User: The target is HicB-like antitoxin of toxin-antitoxin system domain-containing protein.

Target sequence: MKSLKDYTIVIRPDDNNTYVAYVPAIEGCHAWGETSEAARAELDNVFAMILEEYQEMNRSFPQDVELLVANAS

Starting minibinder sequence: STLERILGLETAEAIAEEFKRFVRSKVRAGASQAELERIFRSFADLLKRKTSDRRFQLRVWYKVHLIAESLGPGISRNVTLFRKLLRAQ

Structure prediction before any mutation:
Amino acid sequence: MKSLKDYTIVIRPDDNNTYVAYVPAIEGCHAWGETSEAARAELDNVFAMILEEYQEMNRSFPQDVELLVANAS
Amino acid sequence: STLERILGLETAEAIAEEFKRFVRSKVRAGASQAELERIFRSFADLLKRKTSDRRFQLRVWYKVHLIAESLGPGISRNVTLFRKLLRAQ
Repeated sequence: MKSLKDYTIVIRPDDNNTYVAYVPAIEGCHAWGETSEAARAELDNVFAMILEEYQEMNRSFPQDVELLVANAS
Repeated sequence: STLERILGLETAEAIAEEFKRFVRSKVRAGASQAELERIFRSFADLLKRKTSDRRFQLRVWYKVHLIAESLGPGISRNVTLFRKLLRAQ
């Protein structure tokens, strides 16, 4: 069973001091929240619904993409 | 109402596309955040009244969710609300 923990997650600020959390590997797997924690929590809910939709479409759920650690320099 | 007409369409794709056009027209007309919230709440309510088929509801949500950023600034809040309303008992 695929879990959100199997994927790279990016959290970025949005306008008006709110946040977006997303999974680059999965199209449409993004969520909004008033705090970074809220966005991350909402991402769990969005991920579950997208996984259900992929199963309904009879599609394989994407594997994670390896991100190079460019900002660690 | 316009939302009732939209939800009379047969496919989730058609419903989502017409809902997109409706929301975009409201944003272009200067709709307030309160009006946009009412639109999303009404849409969720009517969708739940149209069908108890959770697969159909999921399909509509997915198509709307995918295009959320293209609907206008600040729409992500209302798409989050839409998801929550669809999953409410």

All structures, and all effects of a change on binding, are computed rather than measured.

I'd welcome your opinion on whether E69A pushes the binder's affinity up or down.

Advisor: Down, according to the prediction. E69, on binder helix 4, forms a salt bridge with target R12. Alanine has neither the charge nor the reach for that pairing, which may explain the loss, although the variant cannot be placed reliably on the target. The starting design remains the parent sequence.

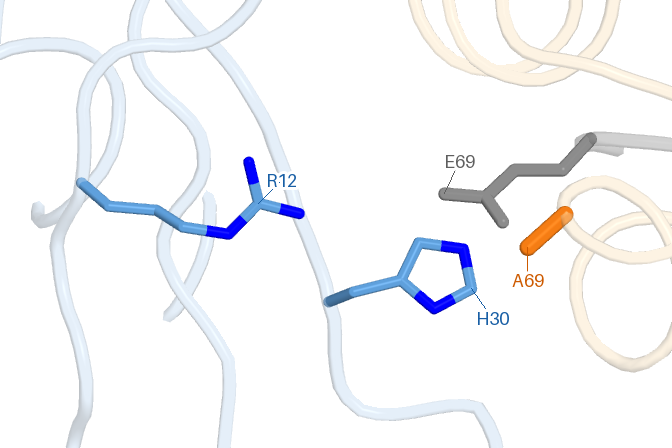
E69A with target R12 and H30, showing the old side chain in gray, the new one in orange and target residues in blue. The close-ups each come from a single predicted structure, whose polar contacts are dashed; a bond that most other predictions lack is treated as absent in the text.

User: Could you briefly describe how R87L fares against the target compared with the parent sequence?

Advisor: It is predicted to fare worse. R87, on binder helix 5, rests against target M49. Leucine might seem a natural partner for methionine, but no dependable binding geometry emerges with it. Arginine's length or charge may matter here.

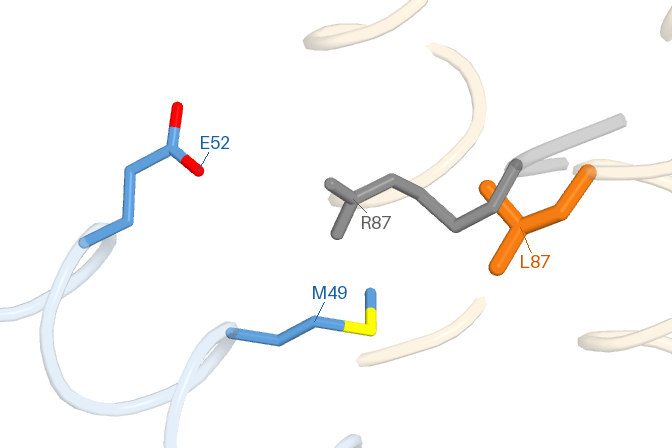
R87L with target M49 and E52.

User: Does the W61Y variant hold on to the target more tightly?

Advisor: Seemingly not; its predicted grip loosens. W61, on binder helix 4, covers V46, M49 and I50, a hydrophobic patch on a target helix. The variant's placement is uncertain, but tyrosine's smaller ring and polar hydroxyl probably suit this patch less well than the broad indole.

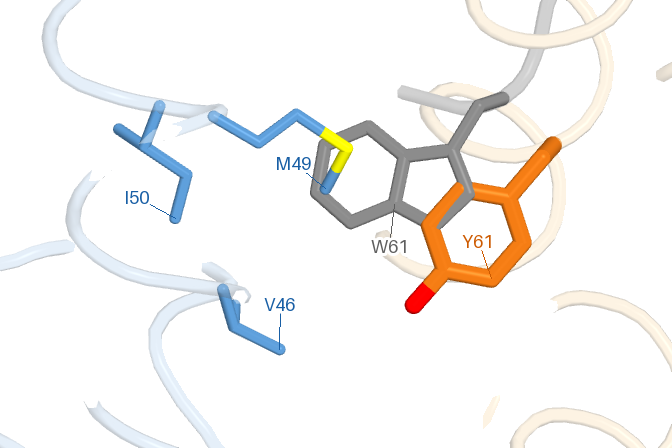
W61Y with target V46, M49 and I50.

User: Does R59K push affinity up or down?

Advisor: Neither direction, the prediction suggests. R59, on binder helix 4, makes a salt bridge with target E53 and lies against target M57, while lysine only grazes E53. Those contacts appear dispensable, but with nothing gained, the parent sequence keeps R59.

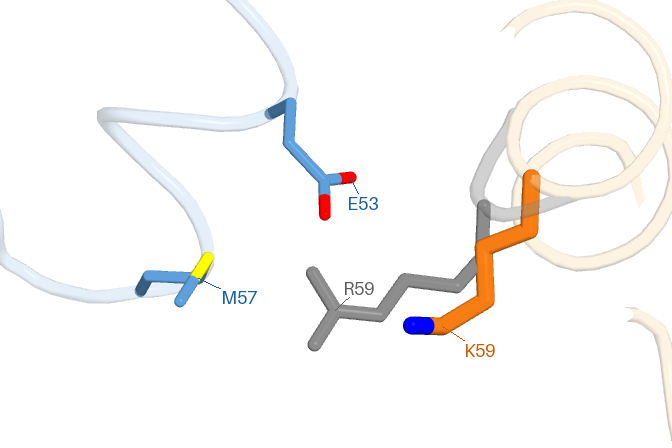
R59K with target E53 and M57.

User: How does L66F fare compared with the parent sequence?

Advisor: It fares worse in the modelling. L66, on binder helix 4, touches E27 in a target loop. A rigid aromatic ring may be too bulky beside that loop, though there is no trustworthy structure of the variant complex to confirm it.

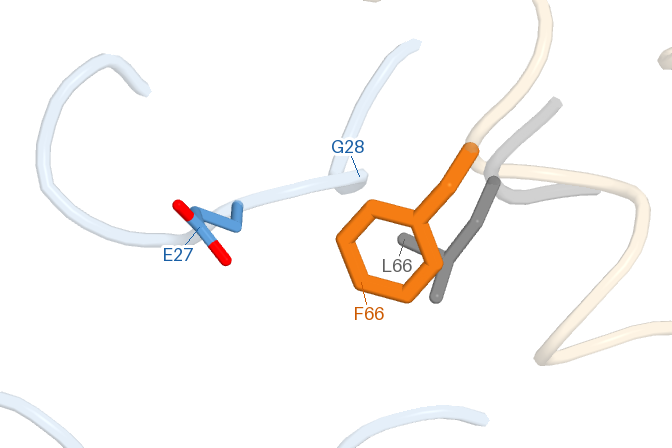
L66F with target E27 and G28.

User: Does L58N give a tighter hold on the target?

Advisor: Apparently not; the hold is expected to weaken. L58, on binder helix 4, lies across M49, E52 and E53 of the target helix. How the variant would sit is unclear. Asparagine is short, polar and less favorable in helices, so it may give up the nonpolar contact with M49 and offer little in return.

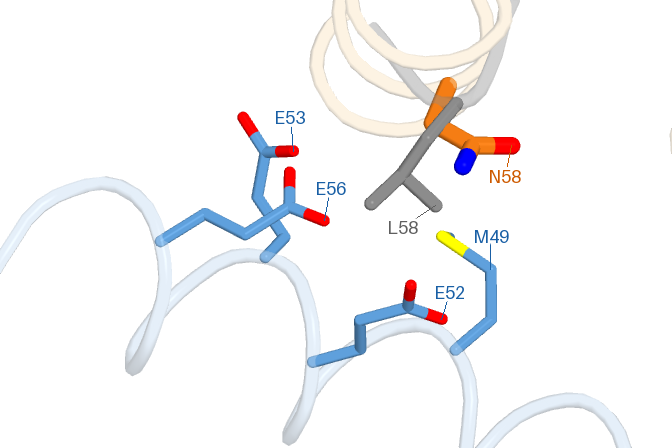
L58N with target M49, E52, E53 and E56.

User: In your opinion, which way does T80Y move affinity?

Advisor: Down, as computed. T80, on binder helix 5, sits against E42 of the target helix. With tyrosine, the binder finds no well-defined position. A plausible reading is that this spot has room for a compact side chain but not a large ring.

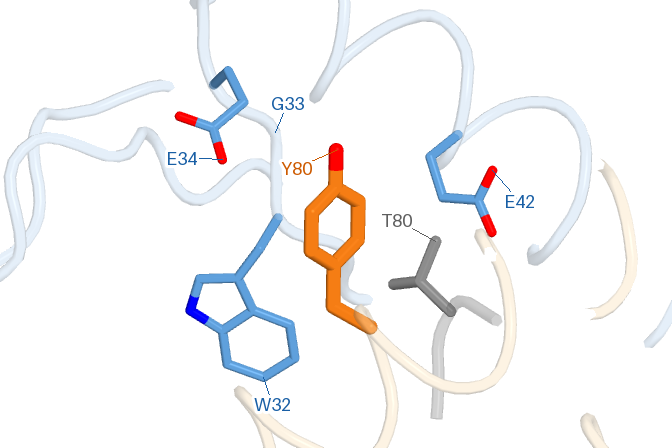
T80Y with target W32, G33, E34 and E42.

User: How does L58P compare with the parent sequence?

Advisor: It is predicted to do worse. Leucine's contacts with target M49, E52 and E53 give way to an unresolved arrangement. Proline lacks the backbone amide hydrogen that a helix relies on, so it probably distorts binder helix 4, which also carries W61.

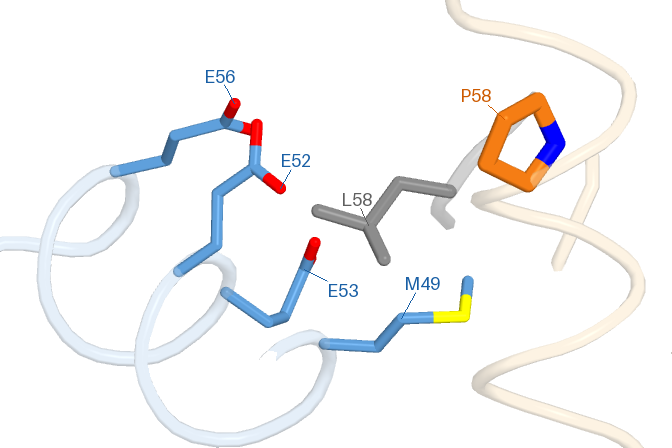
L58P with target M49, E52, E53 and E56.

User: Does the Y62H variant grip the target more firmly?

Advisor: Seemingly not; the modelled grip slackens. Y62, on binder helix 4, leans on target I50 and E53. Histidine's contacts cannot be assigned with confidence, but its smaller, more polar ring would likely cover I50 less well.

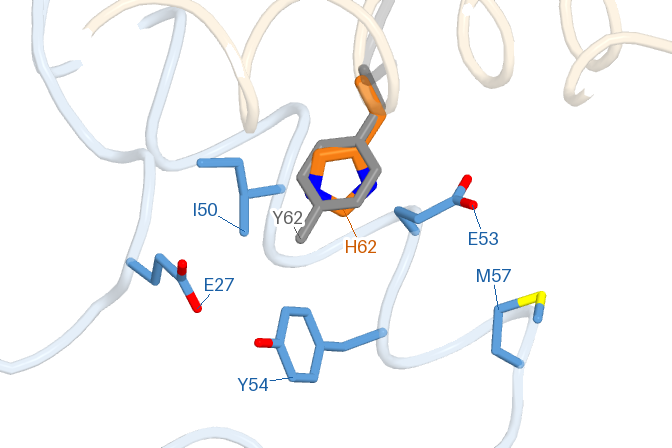
Y62H with target E27, I50, E53, Y54 and M57.

User: I'd welcome your view on whether H65A raises or lowers affinity.

Advisor: It raises the predicted affinity. H65, on binder helix 4, hydrogen-bonds to the backbone of target G28 and H30 and touches target H30 and V46. Alanine instead nestles against G28 and makes a backbone hydrogen bond with H30.

Other contacts shift too. Binder Y62 gains a hydrogen bond to the backbone of target E27 and a contact with target Y54, and binder R55 forms a salt bridge with target E53. Binder L58 loses touch with target E52 and E53, and the bridge from binder E69 to target R12 opens, so that pairing is evidently not always required. The small side chain may let the helix settle more comfortably. H65A is carried into the parent sequence.

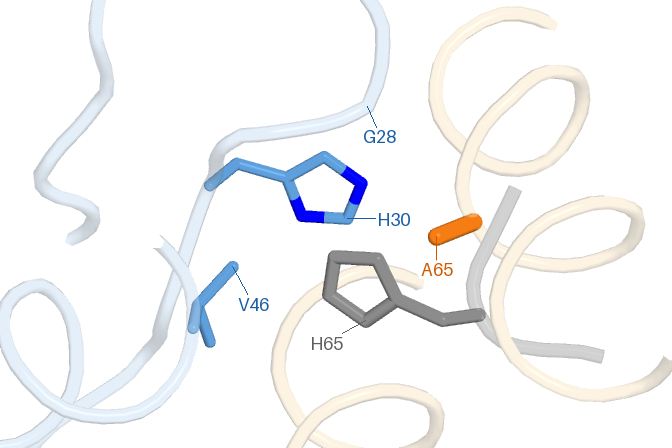
H65A with target G28, H30 and V46.

User: How does S76I fare compared with this new parent sequence?

Advisor: It is predicted to fare better. S76, on binder helix 5, touches target V20 and hydrogen-bonds to target H30. Isoleucine gives up that bond but fits against V20, H30 and A31 on the target's strands, a surface that appears to reward nonpolar bulk.

Elsewhere, binder L58 regains target E53 and binder R83 meets target N45, while binder R55 and A65 lose their contacts with target E53 and G28, respectively. S76I joins H65A in the parent sequence.

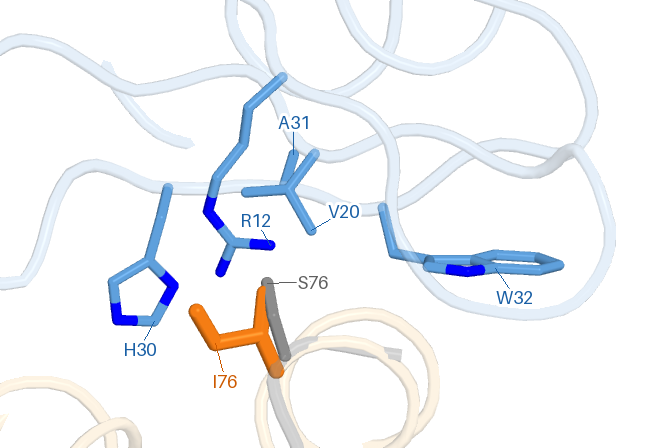
S76I with target R12, V20, H30, A31 and W32.

User: Does the I76L variant hold on more tightly?

Advisor: Seemingly not; its computed grip loosens. Leucine still meets target V20 and H30 but misses A31. Since both side chains are hydrophobic and equal in size, isoleucine's branching near the backbone probably matches this surface better. I76 stays.

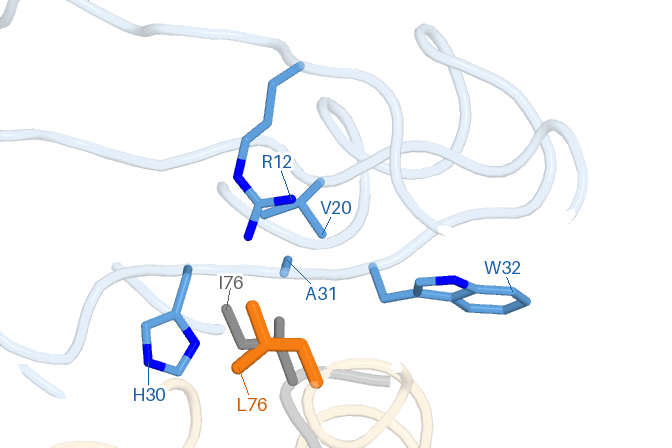
I76L with target R12, V20, H30, A31 and W32.

User: Would you expect R77W to push affinity up or down?

Advisor: Down, and by a large margin in the prediction. R77, on binder helix 5, lies along W32 on a target strand, and the variant yields no credible bound arrangement. Arginine is flexible and can pair its charge with an aromatic face, whereas a rigid tryptophan may crowd the site.

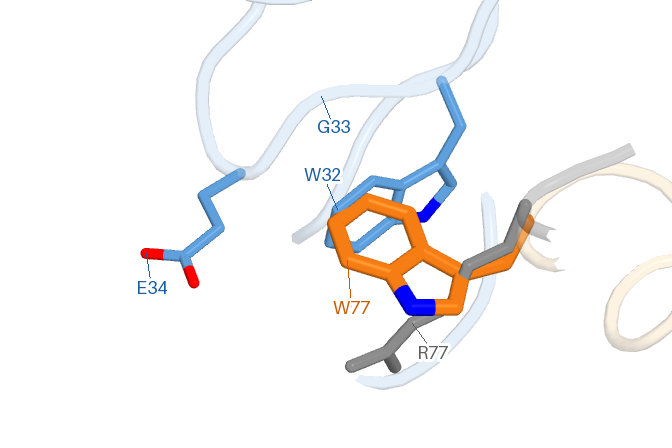
R77W laid onto the parent sequence's pose, with target W32, G33 and E34.

User: Could you describe how L58Y fares relative to the parent sequence?

Advisor: About equally, as modelled. Binder L58 now contacts target M49, E52 and E53, while tyrosine keeps only M49. Taken with the asparagine and proline results, this suggests that a helix-compatible residue covering M49 is enough to maintain predicted binding. The change is not kept.

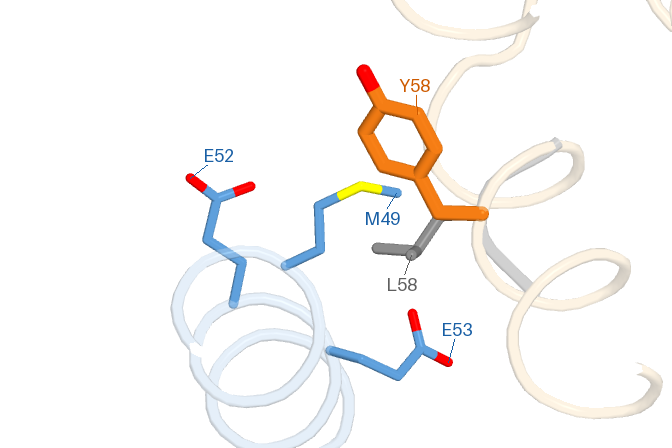
L58Y with target M49, E52 and E53.

User: Does R59H tighten the binder's hold?

Advisor: Seemingly not; the predicted hold stays similar. Histidine replaces the salt bridge to target E53 with a hydrogen bond and close contact. Binder Y62 meanwhile loses its bond to the backbone of target E27 and its contact with target Y54. As with lysine, position 59 looks tolerant, and R59 remains.

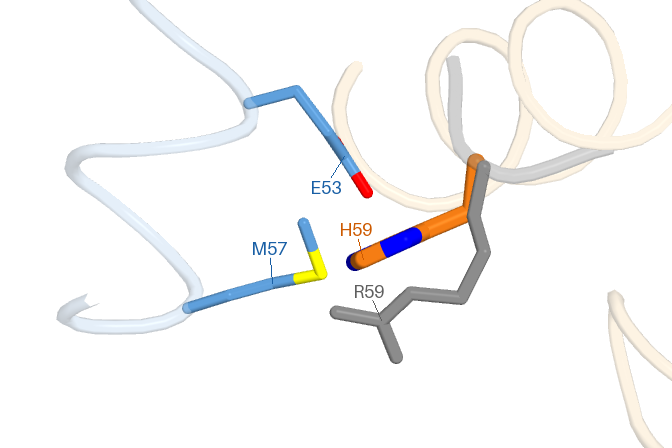
R59H with target E53 and M57.

User: What is your opinion on Y62W: affinity up or down?

Advisor: Neither direction, going by the prediction. Like tyrosine, tryptophan hydrogen-bonds to the backbone of target E27 and lies against target I50, E53 and Y54. It misses target G28, and binder L58 loses target E53. Either large aromatic seems able to do a job that the smaller histidine did less well in the starting design. Y62 is retained.

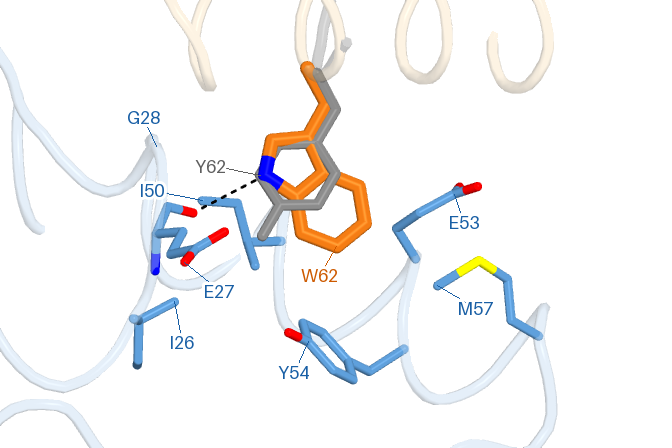
Y62W with target E27, G28, I50, E53 and Y54 among the residues drawn.

User: How does L58R fare against the target compared with the parent sequence?

Advisor: It is predicted to fare far better. Arginine preserves leucine's contacts with target M49, E52 and E53 and adds salt bridges to target E52, E53 and E56. Its long hydrocarbon stem probably stands in for leucine while its positive tip engages the acidic face of the target helix, a combination that asparagine, proline and tyrosine cannot offer. L58R is carried forward.

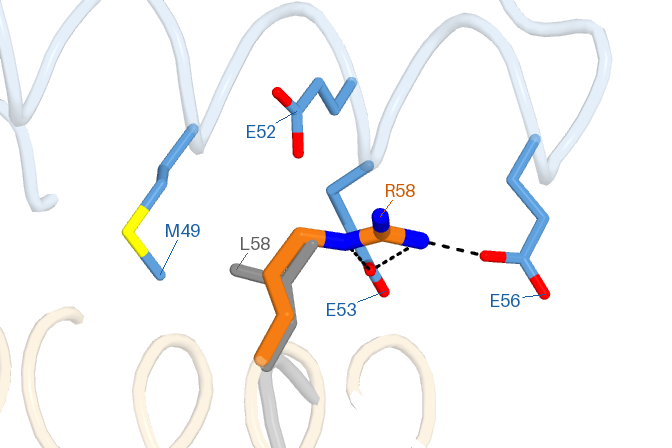
L58R with target M49, E52, E53 and E56.

User: Which design ranks best overall?

Advisor: H65A+S76I+L58R, which is predicted to bind far better than the starting design and has a confidently modelled interface.

Its sequence is: STLERILGLETAEAIAEEFKRFVRSKVRAGASQAELERIFRSFADLLKRKTSDRRFQRRVWYKVALIAESLGPGIIRNVTLFRKLLRAQ

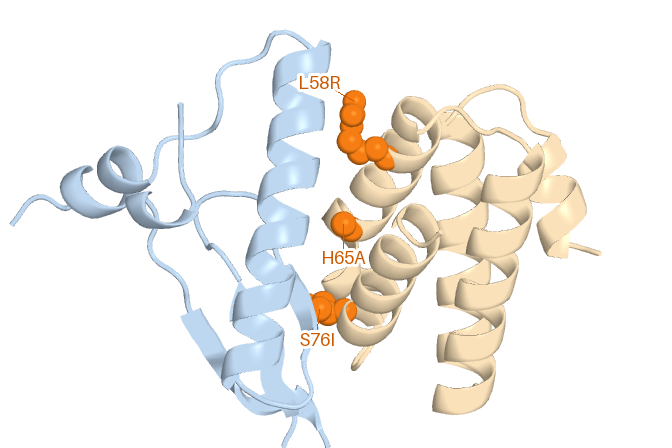
The whole final complex, with the target in pale blue, the binder in pale orange and the side chains of H65A+S76I+L58R as orange spheres.

User: What does this target want from a binder?

Advisor: The predictions favor a hydrophobic center with complementary charges around it, presented by binder helices 4 and 5. On helix 4, that means tryptophan at 61 over target V46, M49 and I50, and a large hydrogen-bonding aromatic at 62. Arginine at 58 suits the target's E52, E53 and E56, while 59 accepts arginine, lysine or histidine. Alanine is preferred at 65 beside target H30, leucine at 66 beside target E27, and glutamate at 69, whose salt bridge to target R12 is present in the final design.

On helix 5, they favor isoleucine at 76 against the target's strands, arginine at 77 on target W32, compact threonine at 80, and arginine at 87 by target M49. Binder R83 and K84 also pair with target E42, though no variant tests them.

The predictions argue against large rings at binder positions 66, 77 and 80, smaller rings at 61 and 62, and proline or a short polar residue at 58. They also disfavor alanine at 69 and leucine at 76 or 87, where a hydrophobic side chain alone does not seem to be enough.